An isoleucine in a β-strand lies at the heart of this site, offering a partner both backbone hydrogen bonds and a nonpolar side chain to pack against. The target was a 4'-phosphopantetheinyl transferase domain-containing protein from Sunxiuqinia. All structures were computed, and every binding outcome was inferred from them rather than measured.

Target: MLKHIGCTDLTVSYTNNGQPQIKHAHYQHISISHSNQLAGIFLHPNKPVGLDIESLNRNFSSIEKKYLSPQEIELVQKHENWHCLFWCAKEAVYKIAGIPGIHFANQITLIPEANHQLTAELKTSDRFQHFKLNYFEHCRQFVVYLTA

Starting minibinder: MEIVIEFVLFLYNLFGNDDEDATVLGWYDDDDGSWLIIIEFDDDDDDDDDRRRFRFRSSRRIILRV

A model of the two together, with the target as the first chain:
């Protein structure tokens, strides 16, 4: 029973788009995600964050054209589980972007880096943005997170 | 450490089962003050002995017993 510990002012609410918001003395930004074995929260005092968790047991390759560019399709086919990783990463970017209607294949480009990192390029109507993403695998889930 | 316990309880209340074991992983970033907190539910058949672990790292990772 995880009850009877209410020593702090923690309040989580949700926007009309379903994104969590936090009311806390020190933490102003939050992202929440879960899979079948993991639940996660990413907290930041003053910068927007994104977090996504996805199971490697889901089959993303059958829908690859819906969220991957042709160049990304060629790349993920050469690496085990990267279909899942790229989906997870684009979801995390979508969360931090905070705007609806982003087309994953056309507007988010992922560039693999060393040390379990990715660079994401987000193209919107009036600018390009770059994000640095971190990831790891745990219990056959990918955990991808970034700070704006 | 208070904020970690609060969020562990928050996540457990949302997604947990009272009868399930859980492992908590936590990473604190000293440079920007952020926390990443992960709860791993329902340790499988590999739990032969003590599956709960306490792990502290100087910079990033904390595993807490629940």
């Amino acid at each position: 029973m995880l009850k009877h510990i209410g020593c702090t002012d923690l309040t989580v609410s949700y926007t009309n788009n379903g994104q969590p918001q936090i009311k806390h003395a020190h933490y102003q930004h939050i992202s929440i995600s879960h899979s079948n074995q993991l639940a996660g929260i990413f907290l930041h005092p003053n910068k927007p964050v994104g977090l996504d968790i996805e199971s490697l047991n889901r089959n993303f390759s059958s829908i690859e054209k819906k969220y991957l560019s042709p160049q990304e399709i060629e790349l993920v086919q050469k690496h085990e589980n990267w279909h899942c990783l790229f989906w997870c990463a684009k979801e995390a970017v979508y969360k931090i972007a905070g705007i609806p209607g982003i087309h994953f294949a056309n507007q988010i480009t992922l560039i693999p880096e060393a040390n379990h990192q990715l660079t994401a390029e987000l193209k919107t109507s009036d600018r390009f943005q770059h994000f640095k993403l971190n990831y790891f695998e745990h219990c056959r889930q990918f955990v991808v997170y970034l700070t704006a | 450490m208070e904020i970690v316990i609060e969020f562990v309880l928050f996540l457990y209340n949302l997604f947990g089962n009272d009868d399930e074991d859980a492992t908590v992983l936590g990473w604190y970033d000293d440079d920007d003050g952020s926390w990443l907190i992960i709860i791993e539910f329902d340790d499988d058949d590999d739990d032969d002995d003590d599956r709960r672990r306490f792990r502290f790292r100087s910079s990033r990772r904390i595993i807490l017993r629940v």

That isoleucine is target I41. The binder's second strand, including W35, I37 and I39, paired with the backbone of target L43, I41 and A39. Binder F7, F10, L11 and F15, in the helix, covered the nonpolar surface around I41, while the first strand touched target F136 and H138.

## Round 1: W35E

W35E left the ranking about where it was. Like tryptophan, glutamate lay against target Y27 and L43 and paired with the L43 backbone, suggesting that the large ring was dispensable. The starting sequence remained the working design.

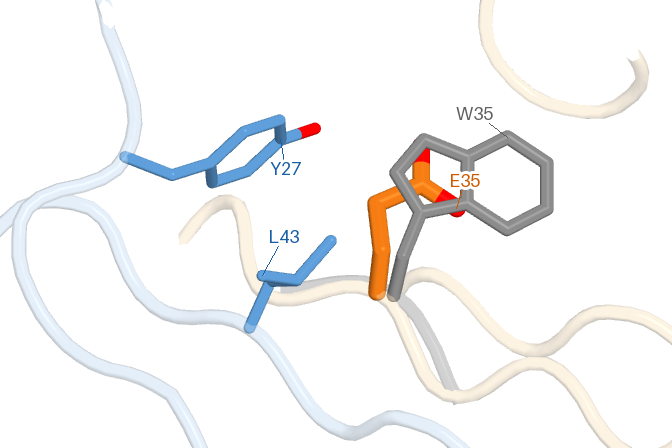
W35E beside target Y27 and L43, with the old side chain gray, the new one orange and target residues blue. The close-ups each come from a single predicted structure, whose polar contacts are dashed; the discussion ignores those that don't recur across predictions.

## Round 2: E2I/E6L/Y12H

E2I/E6L/Y12H made no appreciable difference and was not kept. Binder E6 had hydrogen-bonded to target T8 and packed against T8 and L10, whereas leucine only grazed target I5. Positions 2 and 12 made no lasting contact in either form.

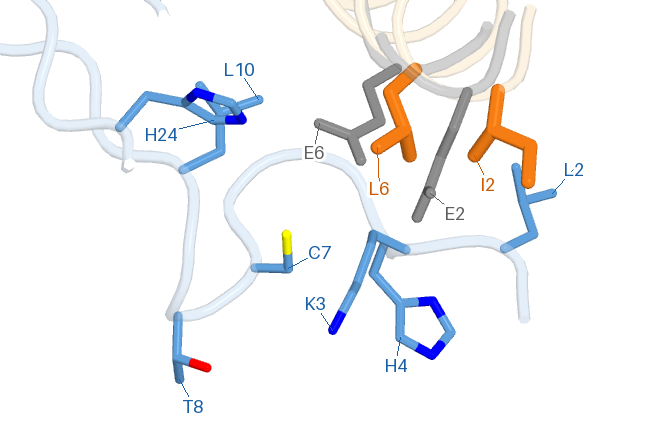
E6L and E2I, with target residues including C7, T8, L10 and H24.

## Round 3: I39L

I39L was predicted to improve binding and entered the working design. Both residues in this strand position made the same backbone pairing with target A39, so the contacts do not explain the gain.

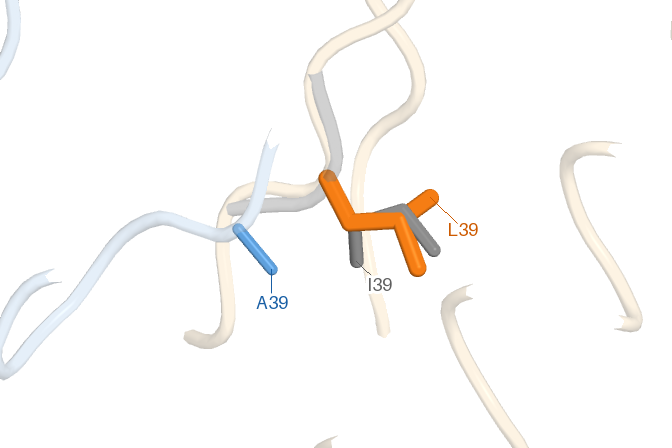
I39L next to target A39.

## Round 4: Y28F/L36V/I38V

Y28F/L36V/I38V ranked worse and was dropped. At binder position 36, valine kept target F42 and Y145 but no longer reached L51 or F136. V38 still touched target L38, and position 28 still only brushed target Y27. Shortening neighboring side chains on the same strand face may have loosened the packing, though no edit was isolated.

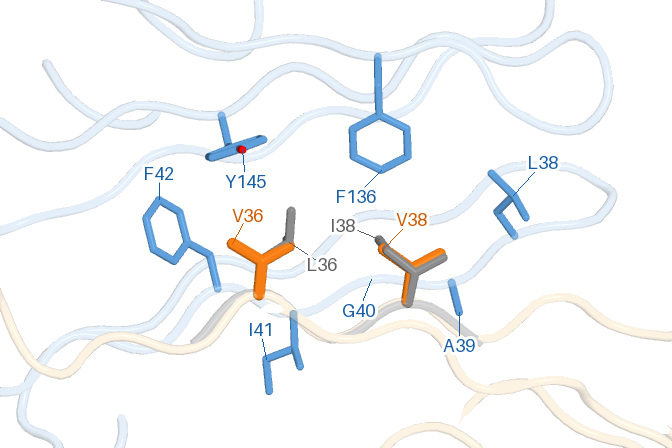
L36V and I38V, with target residues including L38, F42, F136 and Y145.

## Round 5: F10L/L25T/D30F

With F10L/L25T/D30F the design ranked better, and all three edits were carried forward. The smaller helix residue at position 10 held target L10 and V12 but gave up I32 and I41. Binder T25 mostly withdrew from target H138, and loop position 30 remained without steady contact. Binder E6 gained a hydrogen bond to target H24, but no single cause of the improvement stood out.

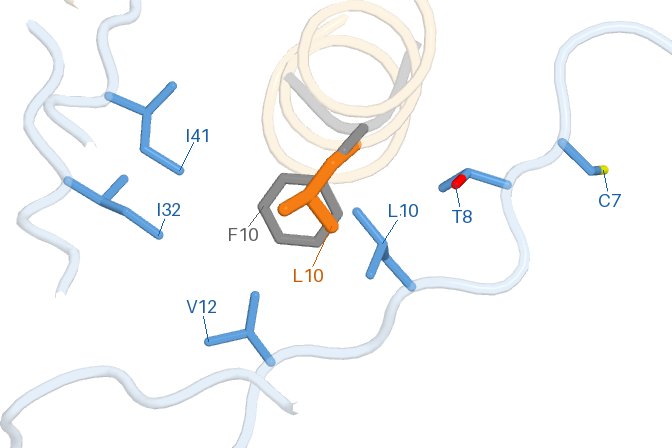
F10L among target residues including L10, V12, I32 and I41.

## Round 6: G26R/W35E/V66R

G26R/W35E/V66R ranked level with the working design, which stayed unchanged. Binder R26 picked up target F136 while W27 lost it. E35 traded side-chain packing for a hydrogen bond to target Y27 and kept its backbone pairing. The terminal residue, 66, stayed clear of the target.

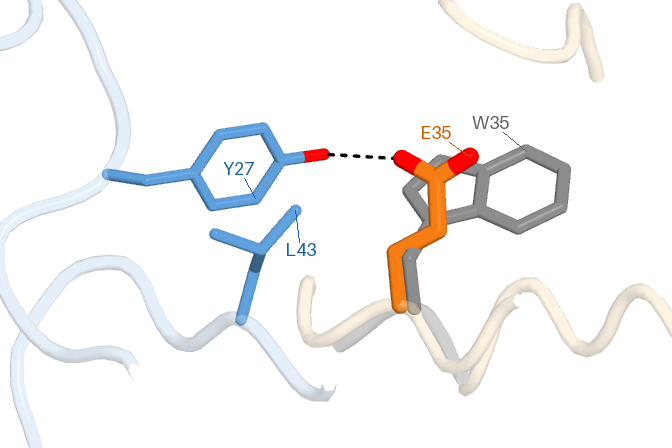
W35E with target Y27 and L43.

## Round 7: I3T/G26R/V66R

I3T/G26R/V66R was predicted to impair binding and was set aside. Binder I3 had packed against the ring of target Y27, which the smaller, polar threonine hardly reached, and binder E6 and F7 both lost target H24. R26 again met target F136, and R66 had no partner. The helix may have been less well seated, but the arginines could also have contributed.

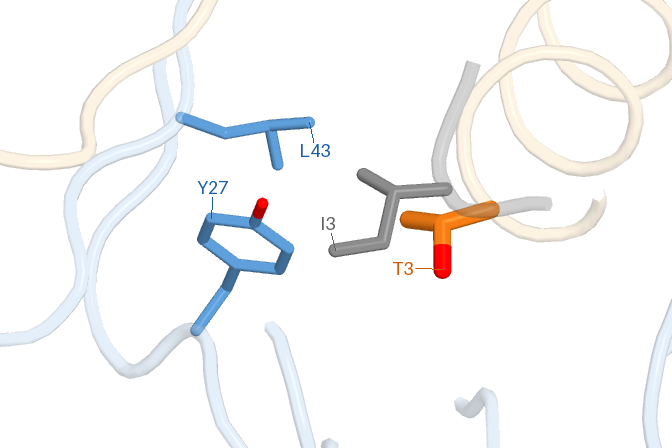
I3T near target Y27 and L43.

## Round 8: F7I/F15I/L39M

F7I/F15I/L39M ranked worse and was discarded. Binder F7 had spanned target L10, I22, H24, I41 and L43, while isoleucine reached only L43. Position 15 lost target I32, H34 and A39, and the pose shifted, although M39 kept its backbone pairing. Short, branched side chains probably could not cover the surface that the flat rings had.

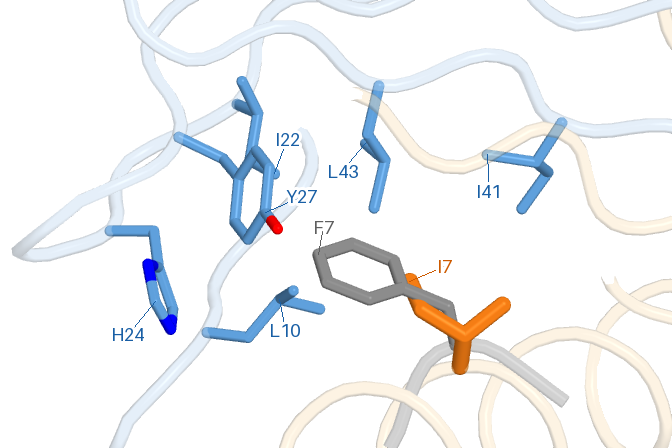
F7I with target L10, I22, H24, Y27, I41 and L43.

## Round 9: L9Q/I38V/R65P

Predicted binding fell sharply with L9Q/I38V/R65P, which was not adopted. Binder L9 had rested on the target's G6, C7 and T8 loop, where glutamine found no steady contact. V38 kept target L38 but lost V143, position 65 remained off the interface, and the binder shifted. Reduced nonpolar packing in both helix and strand was a plausible cause.

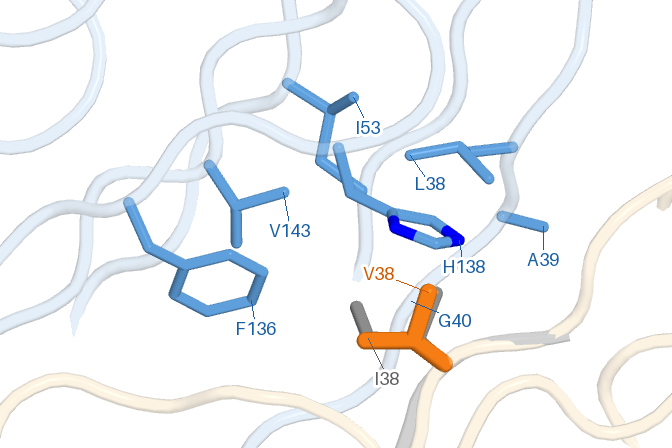
I38V, with target residues including L38, H138 and V143.

## Round 10: I3K/L10F/L11T

I3K/L10F/L11T ranked far worse and went no further. Binder K3 lost target Y27, and T11 kept target I41 but lost A39 and G40. Restoring F10 regained target I41, yet the pose moved. Lysine and threonine likely suited this nonpolar face of the helix poorly.

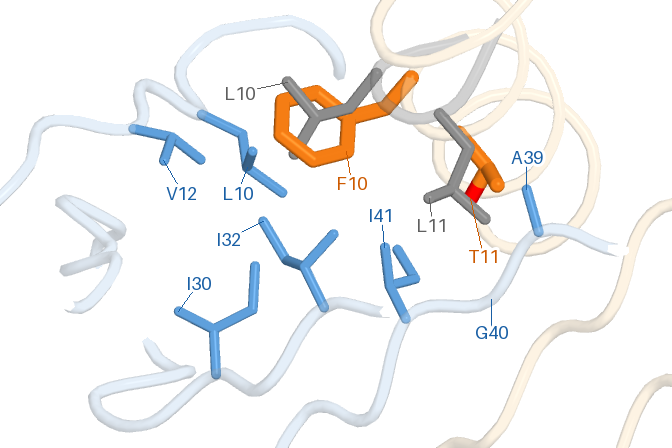
L10F and L11T, with target residues including L10, V12, A39, G40 and I41.

## Round 11: V66R

V66R alone was predicted to impair binding, so valine stayed. Neither residue made steady target contact. Elsewhere, binder W27 lost target F136 and F30 gained target F42 and Y145, but these distant changes gave no clear explanation.

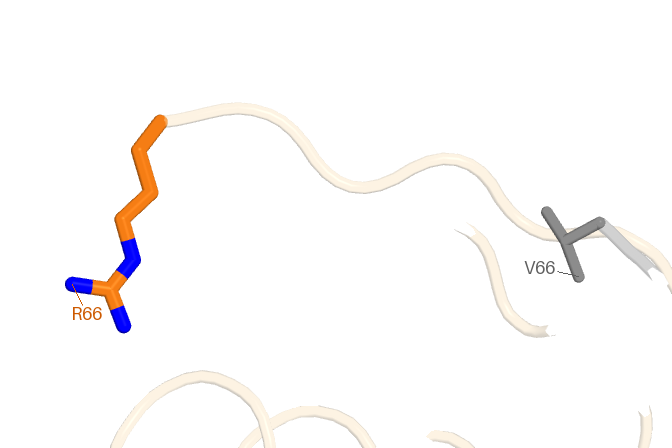
V66R, with the old binder laid onto the new pose and no target residue close enough to draw.

## Round 12: F7L/Y28H/R61H

F7L/Y28H/R61H ranked far below the working design and was dropped. Binder L7 retained target I41 and L43 but lost L10, I22 and H24, and the pose shifted. Positions 28 and 61 had little or no contact to lose. As in round 8, the smaller residue at position 7 was a likely contributor.

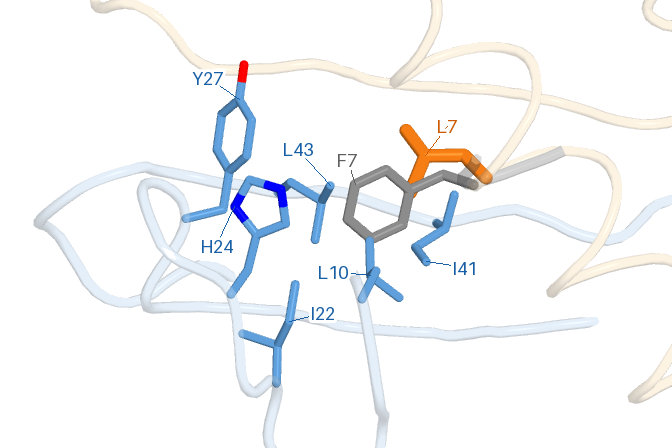
F7L with target L10, I22, H24, Y27, I41 and L43.

## Round 13: G26R

On its own, G26R ranked worse and was not retained. Arginine packed on target F136, which glycine had not touched, while binder W27 lost that ring and F7 lost target H24. The same exchange at F136 occurred in round 6 without a net penalty, so its effect seemed to depend on context.

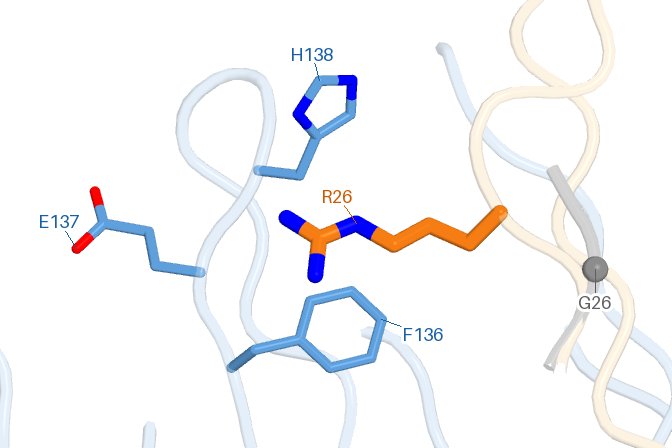
G26R beside target F136, E137 and H138.

## Round 14: W27F/L36F/I37Y

W27F/L36F/I37Y was predicted to impair binding severely and was discarded. The binder could no longer be placed reliably, leaving no new contacts to interpret. Binder W27 had touched target F136, L36 had nestled among target F42, L51, F136 and Y145, and I37 had paired with target I41. Rings at 36 and 37 may have crowded the strand pairing.

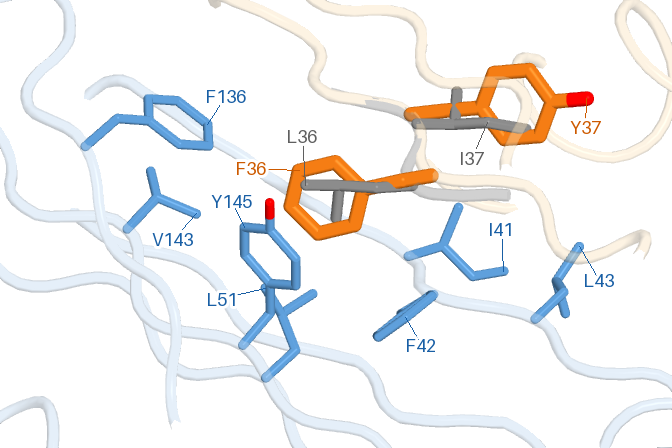
L36F and I37Y, with target residues including I41, F42, L43 and Y145.

## Round 15: I5E/G26R/L36I

I5E/G26R/L36I ranked better and became the working design. Binder E5 made no steady contact, and this time neither did R26. I36 kept target F42 and Y145 and released L51 and F136, just as valine had, so that loss alone was unlikely to explain round 4. Binder F7 and W35 gained packing and a hydrogen bond, respectively, with target Y27. Isoleucine's preference for strands may have helped, but the edits shared the credit.

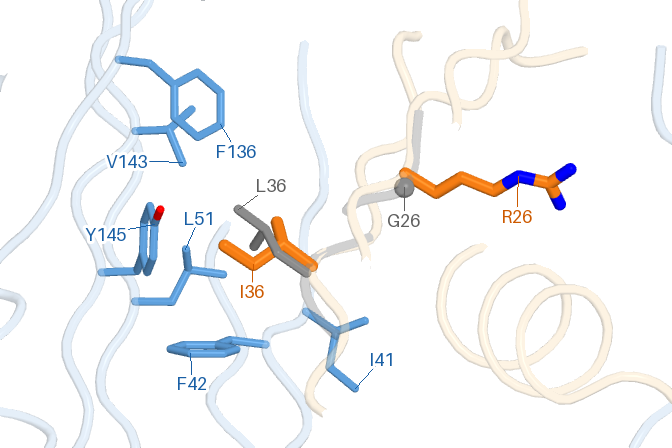
L36I and G26R, with target residues including F42, L51, F136 and Y145.

## Round 16: D42E

D42E had essentially no effect on the ranking and was not kept. This binder loop position stayed acidic and made no steady target contact before or after.

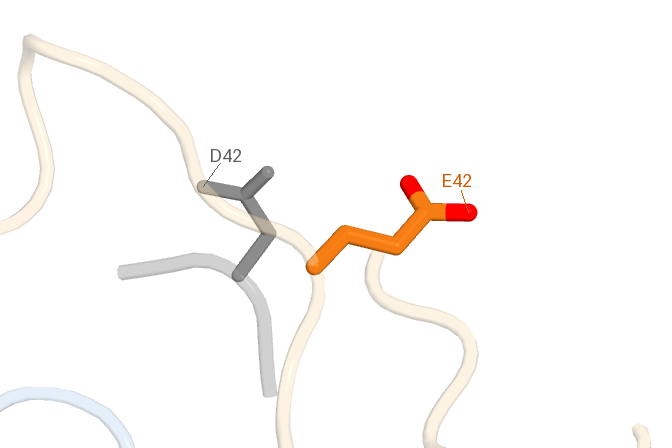
D42E, with no target residue near enough to be drawn.

## What the target wants

The best design came from round 15 and carried I5E/F10L/L25T/G26R/D30F/L36I/I39L. It ranked far better than the start, with a confidently predicted interface.

Final minibinder: MEIVEEFVLLLYNLFGNDDEDATVTRWYDFDDGSWIIILEFDDDDDDDDDRRRFRFRSSRRIILRV

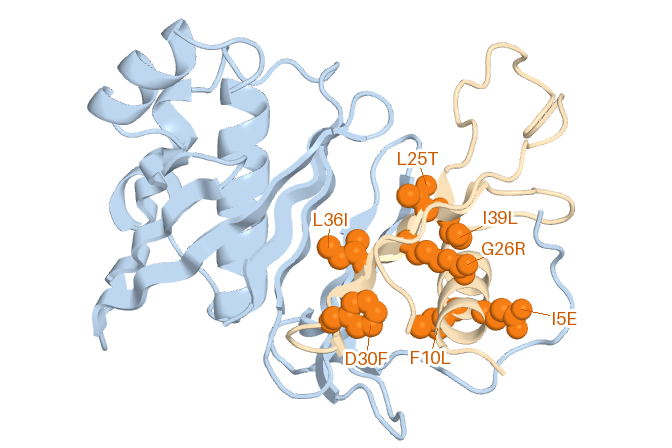
The final complex, with the target pale blue, the binder pale orange and side chains that differ from the start as orange spheres.

The predictions favored a binder strand paired with the backbone of target Q37, A39, I41 and L43. Along it, aliphatic residues suited binder positions 36 to 39, with I36 against target F42 and Y145 and I38 reaching target L38 and V143. Position 35 accepted tryptophan or glutamate.

In the helix, they favored a phenylalanine at 7, across target I22, H24 and I41, and another at 15, by target I32 and H34. Nonpolar I3, L9, L10 and L11 completed that surface.

Designs ranked lower when they carried smaller residues at binder 7 or 15, polar ones at 3, 9 or 11, valine at 38, or rings at 36 and 37. These edits all came in combinations, so they are patterns to avoid rather than proven individual causes.